# Reading a nanobody interface, one round at a time

The target is a DUF2283 domain-containing protein from a Euryarchaeota archaeon: MMVWIELEDVVQLRIRMLLEIKPGLDIEYSIQEGNWALLTLKDGSRLIGFEFLESSDSWTRPDALLQYYEPADDGFYVGIIIPSSVLEDFKDMIFSIEEFPVTLLTYEDINIEGLVTV

The starting design is a nanobody, with each chain numbered sequentially as shown: QVQLQESGGGLVQAGDSLRLSCAASGRTSIDYILGWFRQAPGKEREFVAGINWTSGSKHYADFVKGRFTISRDNVKNTVYLQMNSLKPEDTAVYYCAAFPVLDFFLPNYEQVYWGQGTQVTVSS

All structures and all effects on binding described here come from computation, not from measurement.

## 1. Positions 105 and 106

What happens when neighbouring CDR3 residues change together, F105->Y and L106->I?

Prediction: the pair is predicted to stabilize the complex. F105 lies against target F76 and Y77; Y105 keeps both contacts, reaches I48 and gains a hydrogen bond from its backbone to R46. I106 keeps L106's backbone hydrogen bond to K22 and its contacts with K22, D43 and I48, and adds L25. A plausible reason is that tyrosine keeps the aromatic ring this patch already accommodates. The modelled gain belongs to the pair, and both mutations join the working design.

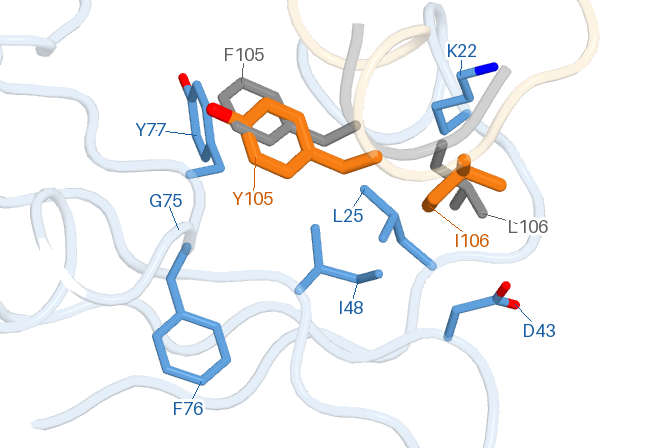
Close-up of L106I and F105Y, with old side chains gray, new ones orange and target residues such as K22, I48, F76 and Y77 blue. Throughout, dashed lines are the polar contacts of just the one model drawn; the text follows the consensus of the predictions, so the two can differ.

## 2. Positions 102 and 105

Can CDR3 take a smaller residue beside a larger one, L102->V with Y105->W?

Prediction: this pair is predicted to destabilize the complex strongly. L102 touches target K22 and Y77, while Y105 covers I48, F76 and Y77 and holds R46 through its backbone. The model cannot place either new residue reliably, so there are no new contacts to compare. Perhaps the changes in size, one down and one up, suit the surface poorly; which matters more is unresolved. The working design keeps L102 and Y105.

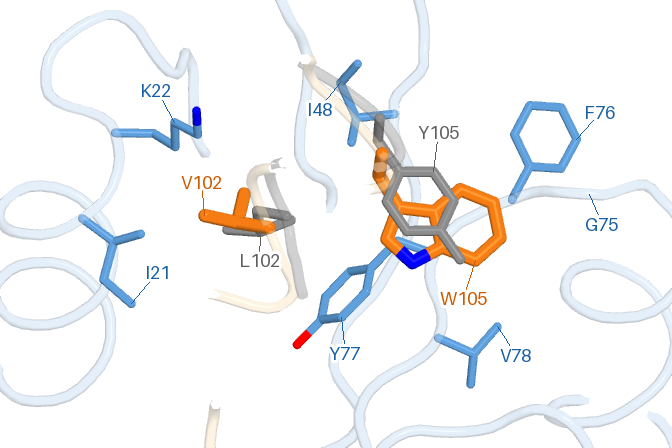
Close-up of Y105W and L102V, laid onto the earlier design's pose, near target residues K22, I48, F76 and Y77.

## 3. Positions 52 and 105

What if CDR2 carries N52->T while CDR3 loses a hydroxyl through Y105->F?

Prediction: the complex is predicted to be about as stable as before. N52 hydrogen-bonds to target T103, and T52 makes no lasting contact. F105 retains the backbone bond to R46 and the contacts with F76 and Y77, but not I48. Elsewhere, S55 and S57 lose hydrogen bonds to the target's backbone, while Q111 gains one at E20. The likely lesson is that the aromatic ring at 105 matters more than its hydroxyl. Neither mutation is carried forward.

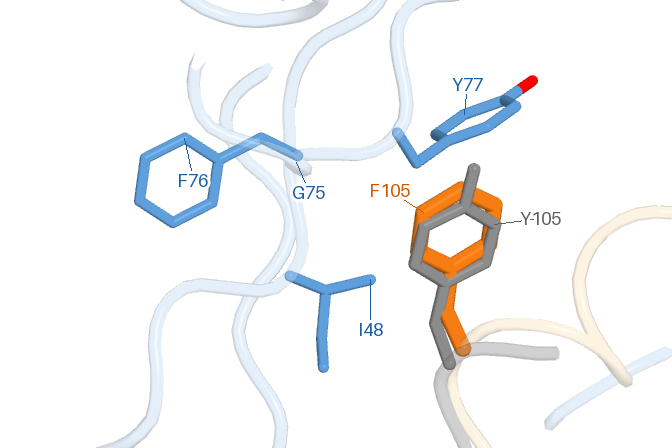
Close-up of Y105F near target residues I48, G75, F76 and Y77.

## 4. Positions 57 and 105

How does the interface respond to S57->A in CDR2 and Y105->N in CDR3?

Prediction: together they are predicted to destabilize the complex by a wide margin. S57's side chain hydrogen-bonds to the target backbone at F100 and V102, which alanine cannot do. Y105 sets its ring against F76 and Y77, and asparagine has no ring. Those losses may explain the result, though the model places neither new residue dependably and the mutations are not separated. S57 and Y105 stay.

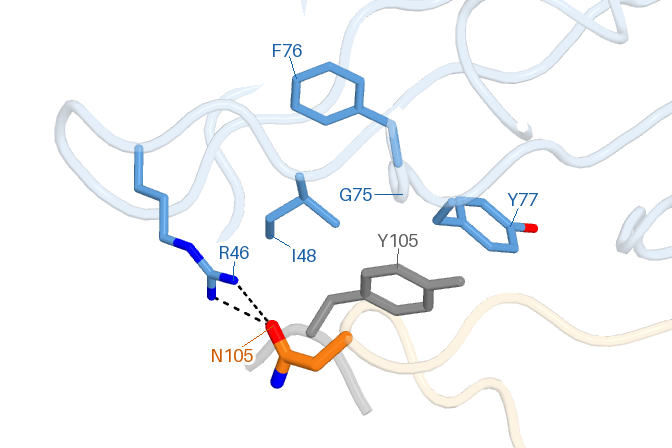
Close-up of Y105N near target residues R46, I48, G75, F76 and Y77.

## 5. Positions 54 and 108

What do T54->S in CDR2 and N108->D in CDR3 do?

Prediction: the round is predicted to stabilize the complex. S54 preserves T54's side-chain hydrogen bond to the target backbone at L104 and also rests against that leucine. N108 has only marginal contact with target K22, whereas D108 forms a salt bridge with it. Opposite charges attract, so the new acid is a reasonable candidate for the benefit, although serine arrives with it. The working design takes both.

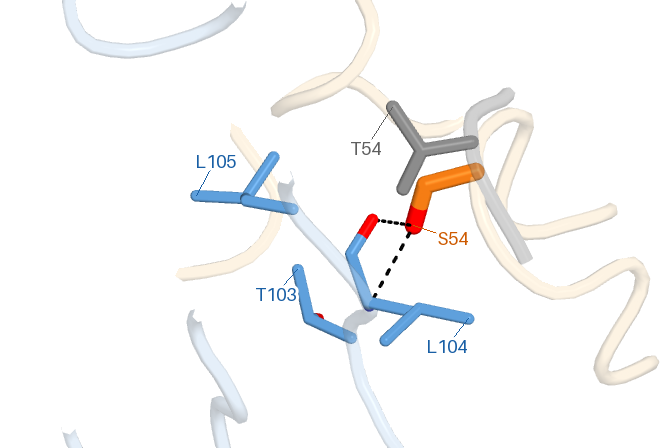
Close-up of T54S near target residues T103, L104 and L105.

## 6. Positions 31 and 106

Does it matter if an acid grows longer, D31->E in CDR1, while a CDR3 side chain shrinks, I106->A?

Prediction: yes; the combination is predicted to stabilize the complex. E31 keeps D31's salt bridge with target R14 and its contact with L105, despite now lying near the like-charged E51. A106 gives up L25 and D43 but keeps K22, I48 and the backbone hydrogen bond to K22. That bond needs no large side chain, which may be why alanine is tolerated. The separate contributions are unknown, and both mutations are adopted.

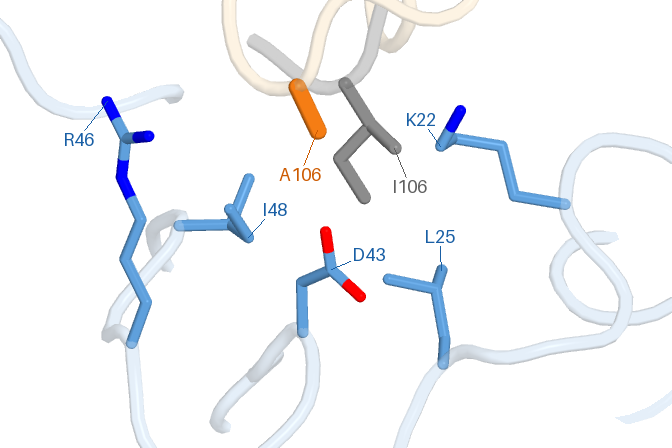
Close-up of I106A near target residues K22, L25, D43, R46 and I48.

## 7. Positions 102 and 105 again

Suppose CDR3 gains a ring at one site and loses one at another: L102->F and Y105->P?

Prediction: a strong effect, and the complex is predicted to be destabilized. L102 sits against target K22 and Y77, and Y105 against G75, F76 and Y77. Neither replacement receives a trustworthy position. Proline lacks tyrosine's aromatic ring, a likely handicap beside F76 and Y77, but the bulkier F102 could contribute as well. The working design is unchanged.

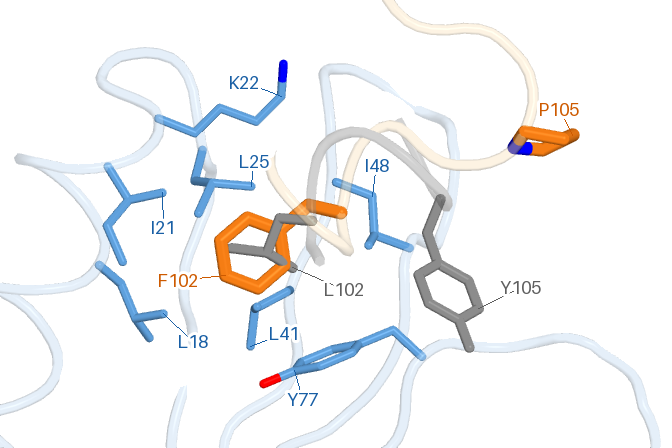
Close-up of L102F and Y105P near target residues I21, K22, L41, I48 and Y77.

## 8. Positions 55, 57 and 108

What follows from S55->E and S57->R in CDR2, joined by D108->Y in CDR3?

Prediction: the trio is predicted to destabilize the complex severely. S55 and S57 hydrogen-bond to the target backbone at V102 and F100 and touch V102 and P101; D108 pairs with K22. All three replacements lack a reliable placement. Tyrosine removes the negative charge facing K22, and two small serines become large charged residues, so lost charge pairing and added bulk are both possible causes. All three original residues remain.

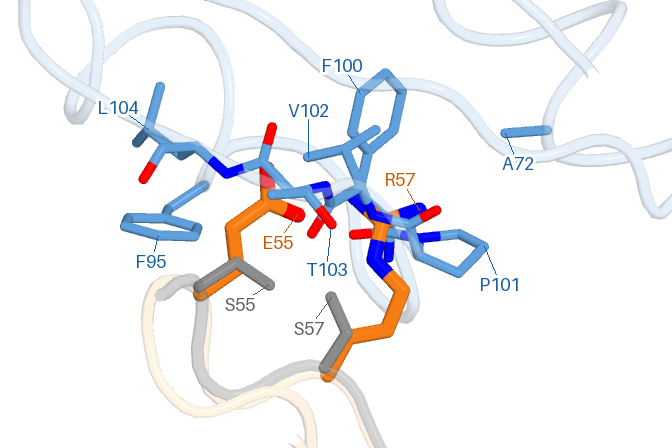
Close-up of S57R and S55E, laid onto the earlier design's pose, near target residues F100, P101, V102 and L104.

## 9. Positions 57 and 105 again

Could greasy side chains serve at both sites, with S57->I and Y105->L?

Prediction: the pair is predicted to be heavily destabilizing for the complex. S57 offers a hydrogen bond to the F100 backbone and a contact with P101, while Y105 lies along G75, F76 and Y77. Isoleucine cannot replace the side-chain hydrogen bond, and leucine is hydrophobic but not aromatic. Either loss may count; the model positions neither residue with confidence. S57 and Y105 are retained.

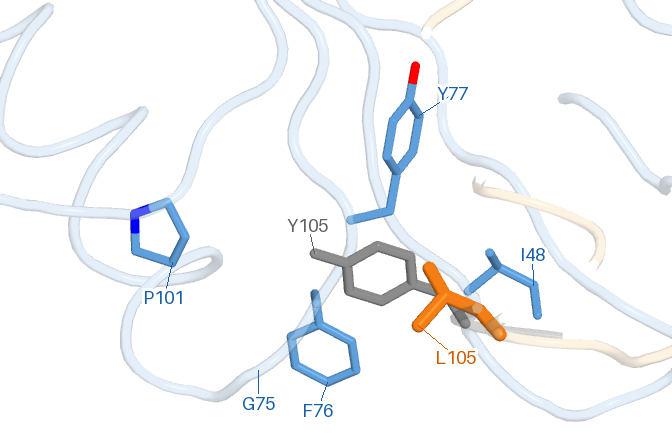
Close-up of Y105L near target residues I48, G75, F76, Y77 and P101.

## 10. Positions 52 and 112

What if polar N52 in CDR2 becomes hydrophobic, N52->I, alongside V112->A in CDR3?

Prediction: these mutations are predicted to stabilize the complex. N52 hydrogen-bonds to T103 and to the backbone of V102; I52 trades those bonds for contacts with P101, V102 and T103. Position 112 has no lasting target contact before or after. A hydrophobic side chain plausibly suits the P101 and V102 surface, though V112->A is not tested apart. The D108 salt bridge with K22 disappears in this model, so the improvement does not depend on it. I52 and A112 enter the working design.

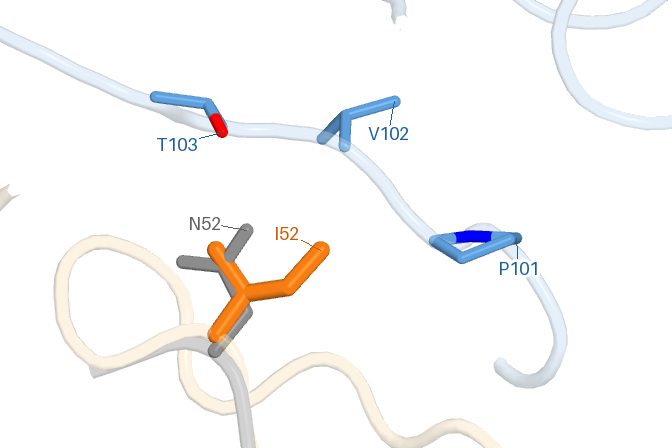
Close-up of N52I near target residues P101, V102 and T103.

## 11. Positions 55, 57 and 103

How much changes with S55->T and S57->G in CDR2 plus D103->L in CDR3?

Prediction: little; the complex is predicted to keep roughly the same stability. T55 retains the hydrogen bond to the V102 backbone and adds contact with L104. G57 loses the side-chain bonds to F100 and V102. L103 gives up a salt bridge with K22 but touches I21 and K22. Gains and losses may offset one another, so this round does not show that any one mutation is neutral. None is carried forward.

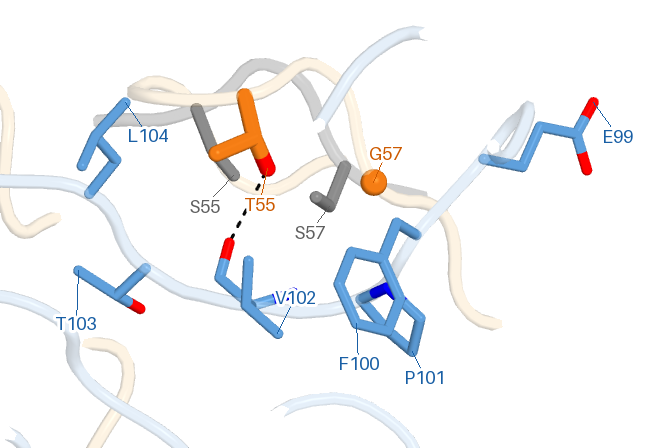
Close-up of S55T and S57G near target residues F100, P101, V102 and L104.

## 12. Positions 30, 57 and 102

What is the effect of I30->V in CDR1, S57->H in CDR2 and L102->V in CDR3?

Prediction: the set is predicted to destabilize the complex markedly. V30 actually touches L105 and D109 more firmly than I30 does. H57 keeps P101 but loses the hydrogen bonds to the F100 and V102 backbone, and the shorter V102 no longer reaches target L41. Those losses are a plausible cause, with no way to divide the blame. The working design stays put.

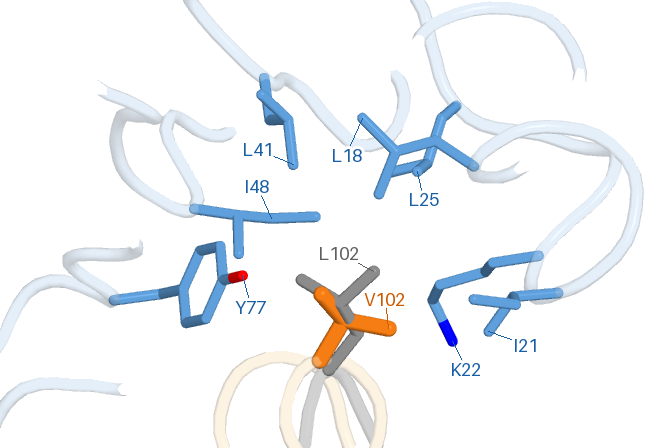
Close-up of L102V near target residues K22, L41, I48 and Y77.

## 13. Positions 33 and 101

Can two hydrophobic residues be trimmed, I33->A in CDR1 and V101->A in CDR3?

Prediction: the double trim is predicted to be strongly destabilizing for the complex. V101 contacts target Y77, and the smaller A101 does not. I33 has no steady target contact, so its part, if any, would be indirect. I52 also loses P101, V102 and T103, while D108 regains its salt bridge with K22. Less hydrophobic surface is a likely factor, but the contacts do not separate the two mutations. I33 and V101 remain.

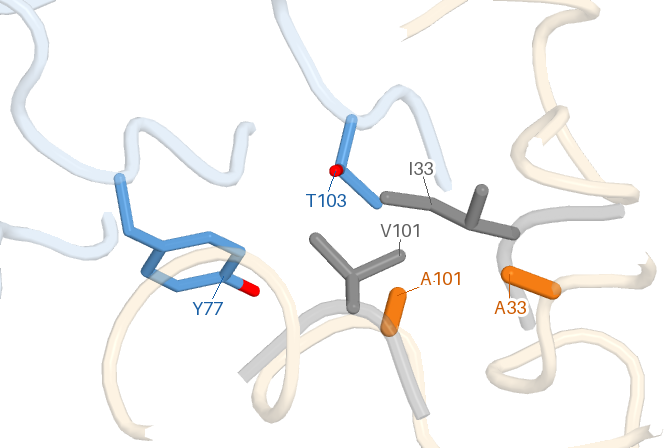
Close-up of V101A and I33A near target residues Y77 and T103.

## 14. Positions 30 and 56

Does a polar residue help near D109, using I30->N in CDR1 with G56->R in CDR2?

Prediction: the pair is predicted to destabilize the complex greatly. I30 only grazes L105 and D109, and N30 does gain a hydrogen bond to D109. R56, like G56, has no lasting target contact. Yet I52 loses P101 and V102, and S57 loses its bond to the F100 backbone. Placing a large charged residue in CDR2 might disturb its neighbours, but the contacts do not settle the cause. Neither mutation is kept.

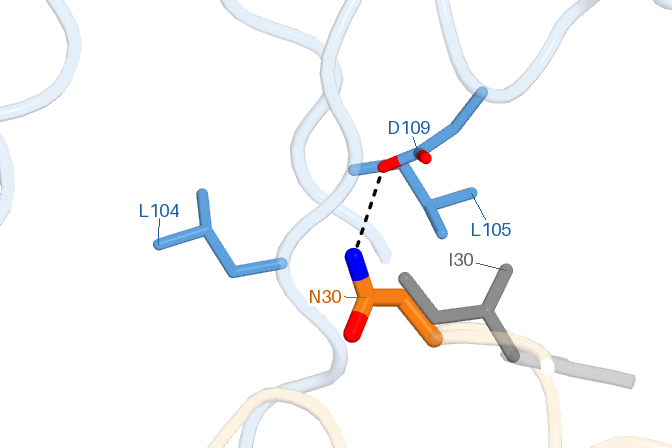
Close-up of I30N near target residues L104, L105 and D109.

## 15. Positions 59, 104 and 108

What do H59->I in CDR2, F104->Y and D108->E in CDR3 do together?

Prediction: the trio is predicted to stabilize the complex. I59 keeps H59's contact with P101, and position 104 has no steady target contact either way. D108 is only marginally near K22 in the working design, whereas the longer E108 forms a salt bridge. Restored charge pairing is a reasonable explanation, not an isolated one. All three mutations are carried forward.

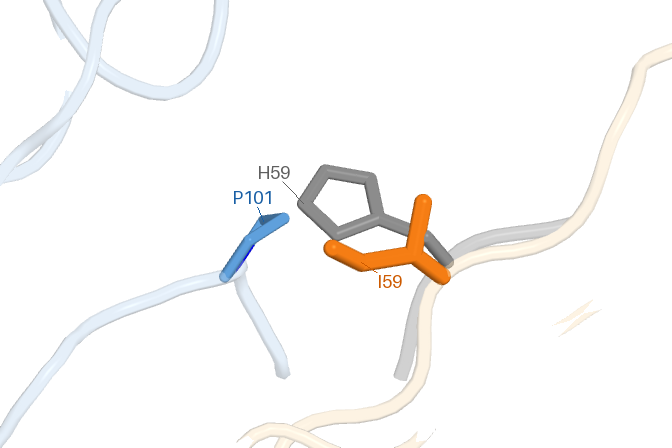
Close-up of H59I near target residue P101.

## Where does the working design end up?

This last version is the overall best, predicted to form a far more stable complex than the starting design: QVQLQESGGGLVQAGDSLRLSCAASGRTSIEYILGWFRQAPGKEREFVAGIIWSSGSKIYADFVKGRFTISRDNVKNTVYLQMNSLKPEDTAVYYCAAFPVLDYYAPEYEQAYWGQGTQVTVSS

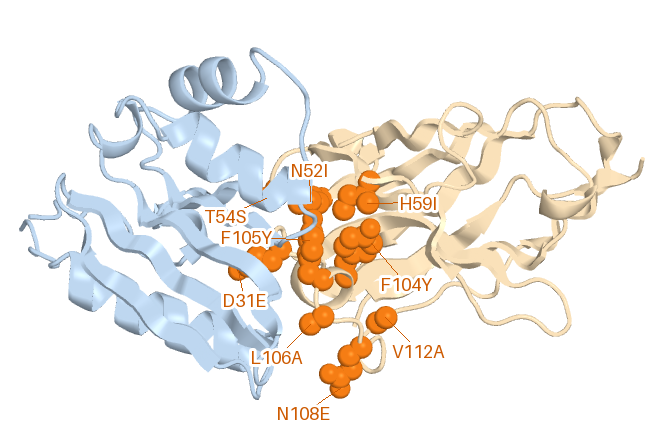
The whole final complex, with the target pale blue, the binder pale orange and the side chains that differ from the start shown as orange spheres.

## What does this target want from a binder?

The predictions favor an aromatic residue at binder position 105, against target G75, F76 and Y77. Tyrosine and phenylalanine both serve; tryptophan, asparagine, proline and leucine appear only in strongly unfavorable combinations. Beside it, L102 and V101 supply hydrophobic contact and are best left alone, while a small A106 is enough to keep the backbone bond to K22.

Around K22, negative charge looks useful. An acid at 108 is favored, with glutamate in the final design; D103 also pairs with K22, though its loss is tolerated in one mixed round. In CDR1, E31 pairs with R14, and I30 is safer than asparagine or valine, each tested only in company.

CDR2 meets the target's F100 to L104 stretch. The predictions favor hydrophobic I52 and I59 near P101, and small hydroxyl residues at 54 and 55 that bond to the target backbone. S57 is the prudent choice: alanine, arginine, isoleucine and histidine all occur in poor combinations, although glycine occurs in a neutral one. Avoid bulk or charge at 55 and 57, remembering that most of these lessons rest on mutations made together.